# Nanobody interface swaps against NPY3

NPY3 is a phototropic-responsive NPH3 family protein from *Arabidopsis thaliana*. Its modelled binding site comprised several helices and adjoining loops.

Target sequence: DWWVEDLAELSIDLFKRVVSTIRRKGGVLPEVIGEALEVYAAKRIPGFMIQNDDNDDEEDVMEQRSLLETLVSMLPSEKQSVSCGFLIKLLKSSVSFECGEEERKELSRRIGEKLEEANVGDLLIRAPEGGETVYDIDIVETLIDEFVTQTEKRDELDCSDDINDSSKANVAKLIDGYLAEISRIETNLSTTKFITIAEKVSTFPRQSHDGVYRAIDMFLKQHPGITKSEKKSSSKLMDCRKLSPEACAHAVQNERLPLRVVVQILFFEQVR

Starting nanobody: EVQLLESGGGEVQPGGSLRLSCAASGFTFSSYWISWYRQAPGKQREWVSTIYHGDSTRYAESVKGRFTISRDNAKNTLYLQMSSLRAEDTAVYYCARETWDAGEMDVWGQGTLVTVKP

A model of the two together, with the target as the first chain:
């Protein structure tokens, strides 16, 4: 809204006081507060939207850390008030500016509540300078772990199983796409890391394992130096019985797969 | 037979909006990754956006925040909603189906022309 842009001109102290007053009066939807926070972050946090590597000194990091921690403290609790993509950008910034553990944990918790709403593009987060990978895979592992922990709590409380299963299914599809993309790009992605991520969501419901097959095959294609044991371990992630006829047709001609897997696919296609 | 047919192209002023459609037939639309590509005069075809089988998305940096990819699996139709259009967006836009060998497209549409007037 129009006043949201005006608030982004204020110092963080004034911004906080104005927003707190607006929330106390109760005439503004949480989504509008979320918008105000997003606009403020985009304007005041260097590289928040563009992700550039400025040469900030230690004192600049401390100032940005304080600003970011204040913004996190101001997030409305309502899930719909901010997007998952915005929360992920805040988390990446909080790591870059070395925000306190409490702020990072709160962001991770909020992202975990709505991870099914994320897109593959949201998870393709540039790694810090000097890292081994193009993308920050560890941050994504943390987010998946948080989602898993929260769904396990809901299962223990016997909450709505249909909603929880729908969320798990959406996250499984999301992670299948994510794994395919990082496998294509990361030449040094280890078999252990690939399997570790895939196993976190391996028990989630999927009507089809075509996405898992695509991720496995992309990993094999881009990492031709892996051992036969590693190929076998990776191939165990998929259930051949859950492959579509189209995926099966591709897989039976796929020389990257272990022969035993190809034979299993052929066998299941005959009895089908 | 597998077919993709784009529509919705036309002329628009800078800052304007346009919605492209891609009608798919002959395959299980919801099971495939589908992408938009574009080719400006005298340039190579460039990737614009991809929608994954779970309807998750990814965008080229040049179009983030301005373009939205979506699909309606019941209608076998892919969409590209374009807003805040610029002269640089002038191109023939294609939809394409990704093969099982990721990164390779095996079915292309005929294309639809988008012209952003100076």
């Amino acid at each position: 809204d129009w006043w949201v842009e005006d608030l982004a001109e204020l110092s963080i102290d004034l911004f906080k006081r104005v927003v707190s007053t607006i929330r106390r009066k109760g005439g503004v939807l949480p989504e509008v507060i979320g918008e105000a926070l997003e606009v403020y972050a985009a304007k005041r946090i260097p590289g928040f939207m563009i992700q550039n590597d400025d040469n900030d000194d230690e004192e600049d990091v401390m100032e940005q850390r304080s600003l970011l921690e204040t913004l996190v403290s101001m997030l409305p609790s309502e899930k719909q008030s901010v997007s998952c993509g915005f929360l992920i950008k805040l988390l990446k910034s909080s790591v870059s500016f070395e925000c306190g553990e409490e702020e990072r944990k709160e962001l991770s918790r909020r992202i975990g509540e709505k991870l099914e709403e994320a897109n593959v593009g949201d998870l393709l987060i540039r790694a810090p300078e000097g890292g081994e990978t193009v993308y920050d895979i560890d941050i994504v592992e943390t987010l998946i772990d948080e989602f898993v922990t929260q769904t396990e709590k809901r299962d223990e409380l016997d909450c709505s199983d249909d909603i929880n299963d729908s969320s798990k299914a959406n996250v499984a599809k999301l992670i299948d796409g994510y794994l395919a993309e990082i496998s294509r790009i990361e030449t040094n992605l280890s078999t252990t890391k690939f399997i570790t991520i895939a196993e976190k969501v391996s028990t989630f419901p999927r009507q089809s394992h075509d996405g898992v097959y695509r991720a496995i095959d992309m990993f094999l294609k881009q990492h031709p130096g892996i051992t036969k044991s590693e190929k076998k371990s990776s191939s165990k992630l998929m259930d051949c019985r859950k492959l579509s006829p189209e995926a099966c047709a591709h897989a039976v001609q796929n020389e990257r797969l272990p022969l035993r897997v190809v034979v299993q696919i052929l066998f299941f296609e005959q009895v089908r | 037979e597998v077919q993709l047919l784009e529509s919705g192209g036309g002329e628009v002023q800078p800052g304007g909006s346009l919605r492209l459609s891609c009608a798919a037939s002959g395959f299980t639309f919801s099971s495939y990754w589908i992408s938009w590509y574009r080719q400006a005069p005298g340039k190579q075809r460039e990737w614009v956006s991809t929608i994954y089988h779970g309807d998750s998305t990814r965008y080229a940096e040049s179009v983030k925040g301005r373009f939205t990819i979506s699909r309606d699996n019941a209608k076998n139709t892919l969409y590209l909603q374009m807003s805040s259009l610029r002269a640089e967006d002038t191109a023939v836009y294609y939809c394409a189906r990704e093969t099982w060998d990721a990164g390779e497209m095996d079915v292309w549409g005929q294309g639809t022309l988008v012209t952003v007037k100076p």

All structures and binding changes were computed rather than measured. Numbering ran sequentially along each chain, and each mutant was built on the best binder so far, the working design.

## S56L, A102M and G103E

The first mutant combined S to L at position 56, A to M at 102 and G to E at 103. Originally, S56 hydrogen-bonded to the backbone of target V120, A102 rested against target M218, and G103 grazed target R184. Together, the swaps compromised predicted affinity and were dropped. L56 and M102 packed more widely, but hydrogen bonds to target V120 and H250 disappeared, perhaps outweighing that gain.

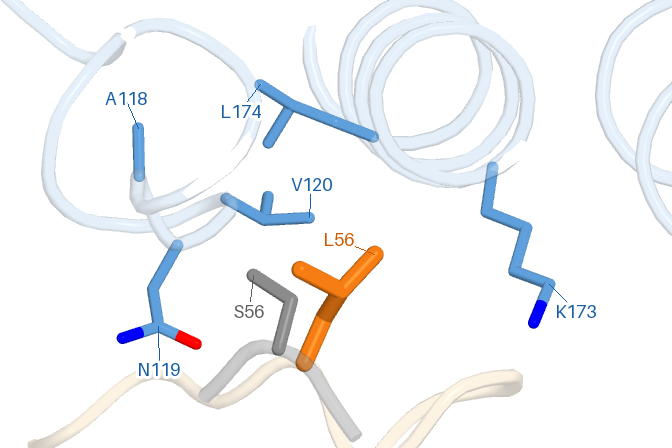
S56L near target V120, K173 and L174, with the old side chain gray, the new orange and target residues blue. Dashes in these pictures mark polar contacts in a single prediction; only those that persist from model to model count as bonds in the text.

## T28N and A102D

T to N at position 28 accompanied A to D at 102. T28 had hydrogen-bonded to target E246, and A102 had contacted target M218. The complex was predicted to form about as readily, and neither swap was kept. D102 gained a salt bridge to target R214, possibly offset by lost hydrogen bonds to target N119 and V120.

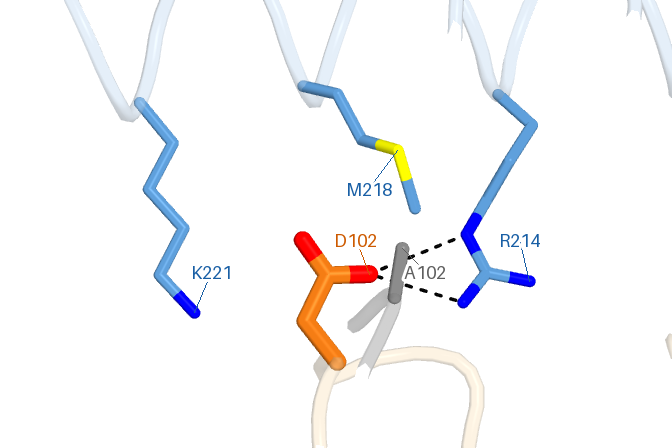
A102D beside target R214, M218 and K221.

## S31K, T50E and H53E

Next came S to K at position 31, T to E at 50 and H to E at 53. S31 had brushed target R214, H53 had skimmed target K173 and G211, and T50 had lacked a stable partner. This mutant was a far stronger predicted binder and became the working design. E53 settled against target K173, plausibly through charge attraction, and binder T57 added a backbone hydrogen bond to target V120. E50, however, approached the similarly charged target E181. No swap could be credited alone.

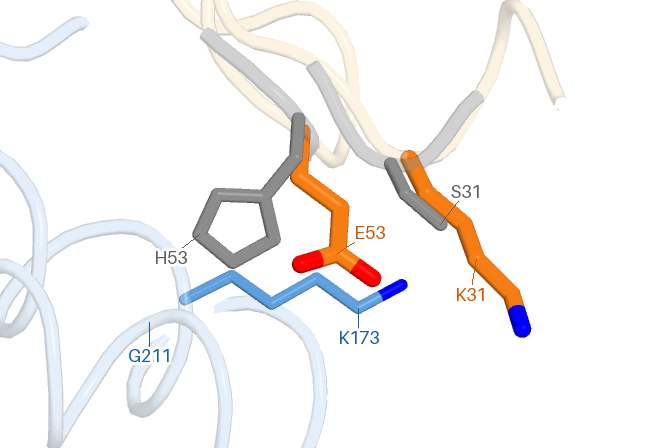
H53E and S31K, with target K173 and G211.

## E50T and D101E

E to T at position 50 was paired with D to E at 101. E50 had neighbored target E181, while D101 formed salt bridges with target K221 and R256. The working design was roughly matched in predicted binding and stayed. E101 preserved both bridges, suggesting that either acid suited these basic partners.

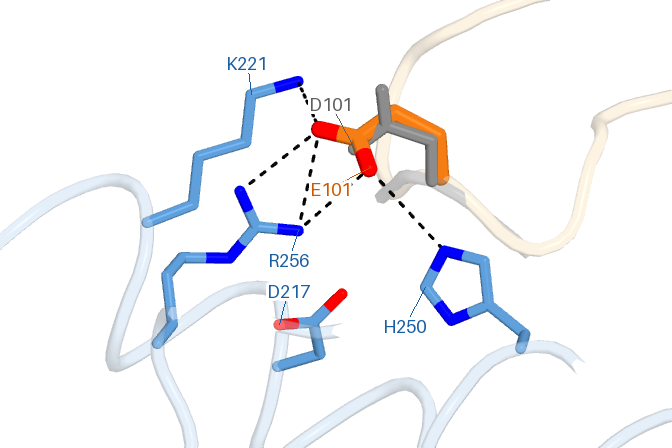
D101E among target D217, K221, H250 and R256.

## W33T, S56F and R58D

This mutant carried W to T at position 33, S to F at 56 and R to D at 58. W33 had lain against target G177, A180 and R214, S56 had bonded to target V120, and R58 had paired with target E181. Predicted affinity was severely compromised, and the swaps were discarded. No reliable pose emerged, so lost aromatic packing and repulsion from target E181 remained conjectures.

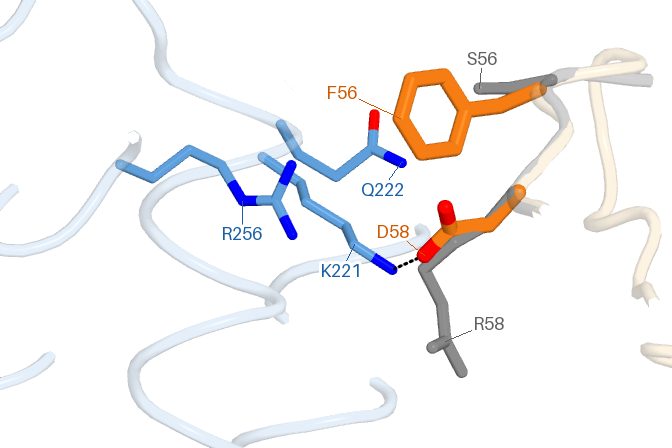
R58D and S56F with target K221, Q222 and R256, the old binder overlaid on the new pose.

## E50T, G103E and E104G

E to T at position 50 joined G to E at 103 and E to G at 104. E50 had sat near target E181, G103 had grazed target M218, and E104 had bridged to target K221. The complex was predicted to form far less readily, and the mutant was set aside. E103 formed salt bridges with target K221 and R256, but binder T57 lost its hydrogen bonds to target N119. Moving the acid may have shifted the whole nanobody.

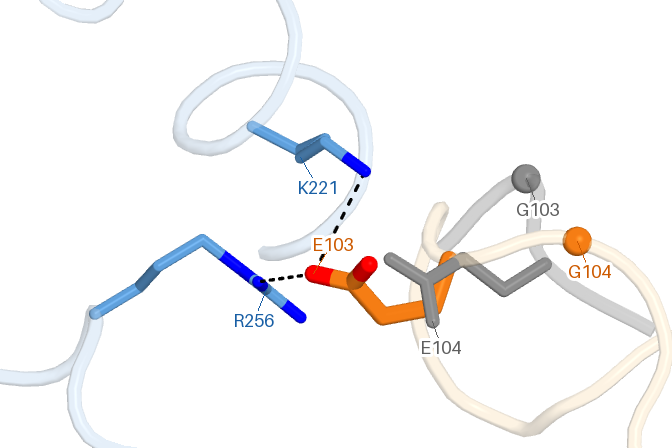
G103E and E104G with target K221 and R256, the old binder overlaid on the new pose.

## K31N, S35H and E50T

The swaps were K to N at position 31, S to H at 35 and E to T at 50. K31 had brushed target R214, S35 had no lasting contact, and E50 lay near target E181. This slightly stronger predicted binder became the working design. No contacts were gained. Relief of charge repulsion may have helped, although earlier mutants restoring T50 had not improved.

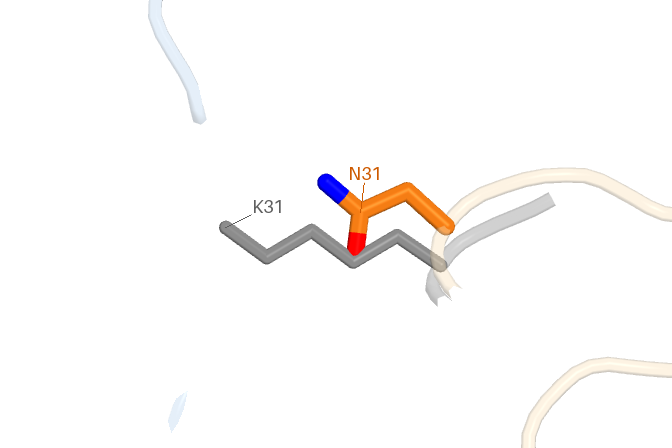
K31N, with no target residue close enough to draw.

## F29L

F to L at position 29 altered a residue without a consistent target partner. The mutant roughly equalled the working design in predicted binding and was not kept. L29 also stayed off the interface, which probably explained the tolerance.

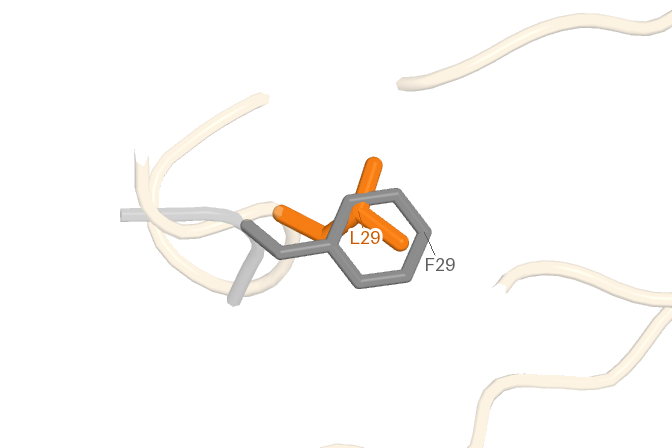
F29L, with no target residue within drawing range.

## N31R

N to R at position 31 replaced a residue that grazed target R214. Predicted affinity was essentially conserved, and N31 stayed. R31 formed a salt bridge with target E246, perhaps too exposed to water to add much.

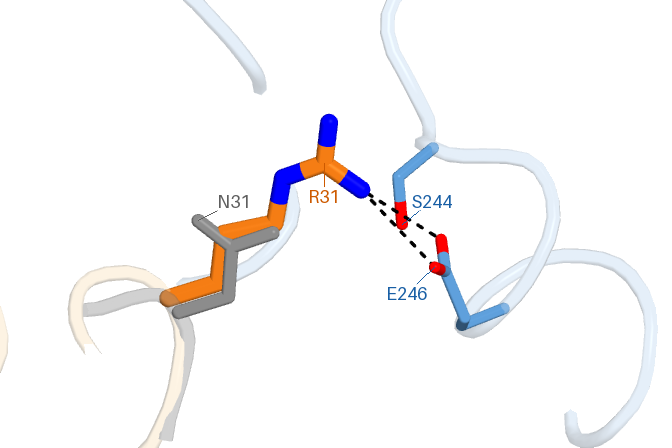
N31R near target S244 and E246.

## F29L, N31K and A102V

F to L at position 29 returned with N to K at 31 and A to V at 102. F29 had no stable partner, N31 skimmed target R214, and A102 contacted target D217, M218 and K221. The complex was expected to form about as readily, so nothing was carried forward. K31 bridged to target E246 and V102 reached target R214, but lost packing against target G177 may have cancelled these gains.

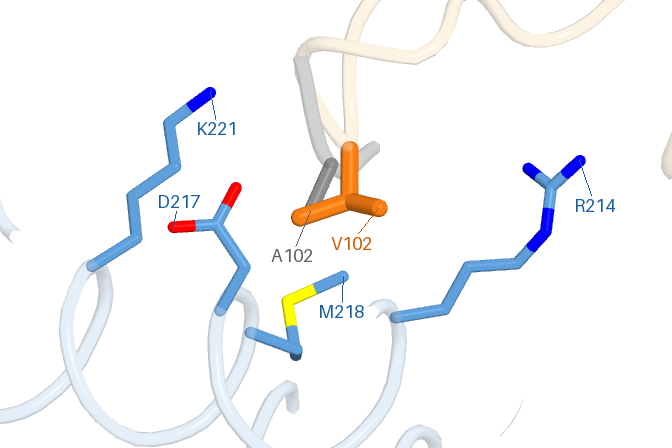
A102V among target R214, D217, M218 and K221.

## D55Y, T57Y and W100Q

This mutant combined D to Y at position 55, T to Y at 57 and W to Q at 100. D55 had brushed target N119, and T57 had hydrogen-bonded along target N119 to G121. W100 had nestled among target D210, Y213, R214, E246, A247 and H250. The mutant was a far weaker predicted binder and was discarded. Of those partners, Q100 retained only Y213 and H250, while Y57 lacked the backbone bond to target V120. Losing the broad indole ring was a likely cause, though it was not tested alone.

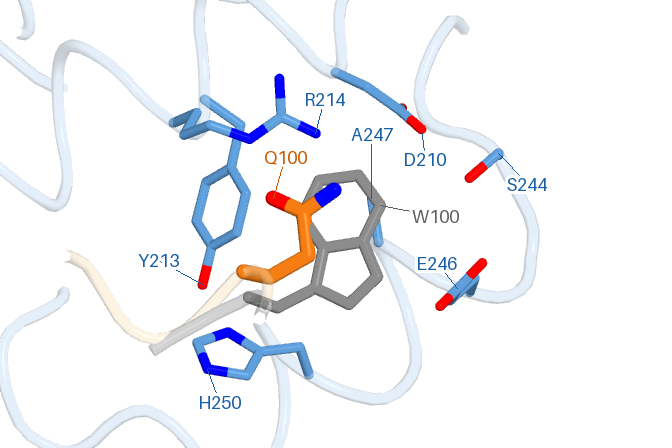
W100Q amid target D210, Y213, R214, E246, A247 and H250.

## R58N

R to N at position 58 replaced a residue that touched target G121 and L124 and bridged to target E181. The working design was approximately matched in predicted binding and remained. N58 contacted only target G121. Losing the bridge may have been balanced by removing a positive charge near target R184.

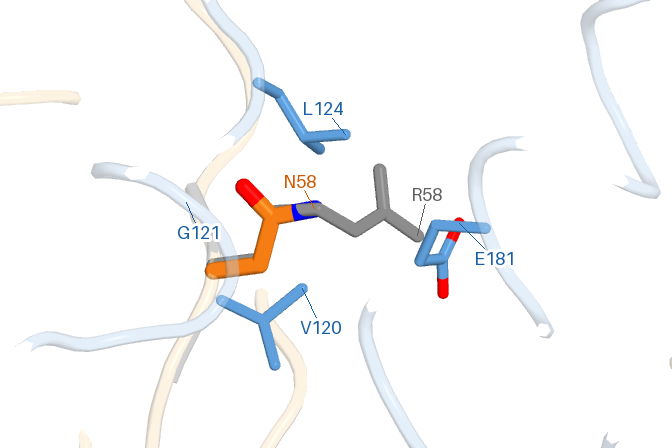
R58N beside target V120, G121, L124 and E181.

## I34M and R58N

I to M at position 34 accompanied R to N at 58. I34 had no persistent target contact, and R58 held the contacts just described. Predicted affinity improved slightly, and both swaps were adopted. N58 again touched target G121, and M34 found no partner. Since N58 alone had been neutral, M34 may have helped from within the fold, but the contacts offered no explanation.

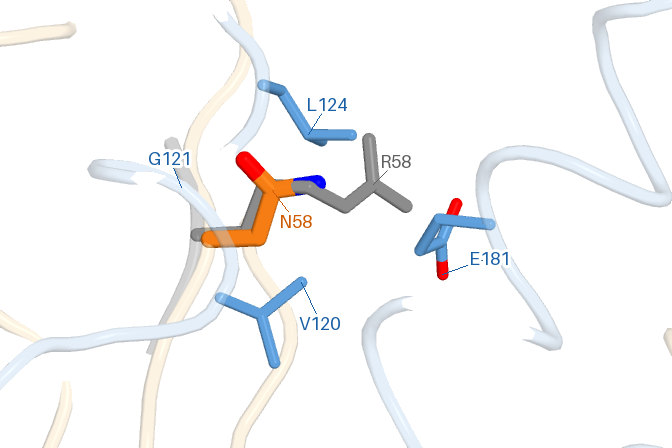
R58N with target V120, G121, L124 and E181.

## N31R alongside M34 and N58

N to R at position 31 again replaced a light contact with target R214. The complex was predicted to form about as readily, and N31 was retained. R31 merely skimmed target S208 and R214, consistent with a peripheral position.

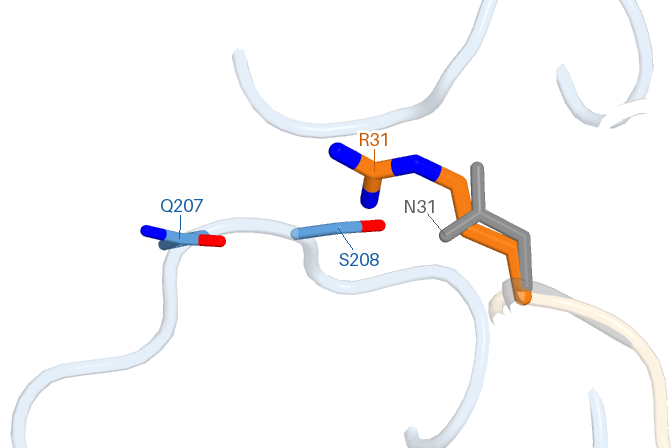
N31R near target Q207 and S208.

## The final design and what NPY3 favored

The best design, predicted to bind far better than the start, carried S to N at position 31, I to M at 34, S to H at 35, H to E at 53 and R to N at 58.

Final sequence: EVQLLESGGGEVQPGGSLRLSCAASGFTFSNYWMHWYRQAPGKQREWVSTIYEGDSTNYAESVKGRFTISRDNAKNTLYLQMSSLRAEDTAVYYCARETWDAGEMDVWGQGTLVTVKP

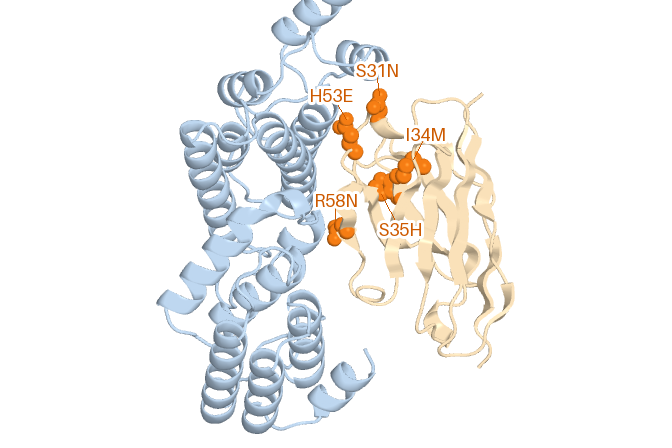
The final complex, with the target pale blue, the binder pale orange and side chains differing from the start as orange spheres.

The predictions favored large aromatics against the target helices, with binder W33, Y52 and W100 providing broad packing. Small polar S56 and T57 hydrogen-bonded to the target loop from N119 to G121. Acids suited the basic patches: E53 beside target K173, D or E at 101 by target K221 and R256, and E104 by target K221. Most of these preferences were inferred from combined swaps, and Y52 was never varied.

Binder positions 29, 31 and 58 tolerated some change, and extra salt bridges to target E246 brought no evident gain. The predictions argued against combinations that removed either interface tryptophan, put bulk at 56 or 57, or placed an acid at 103.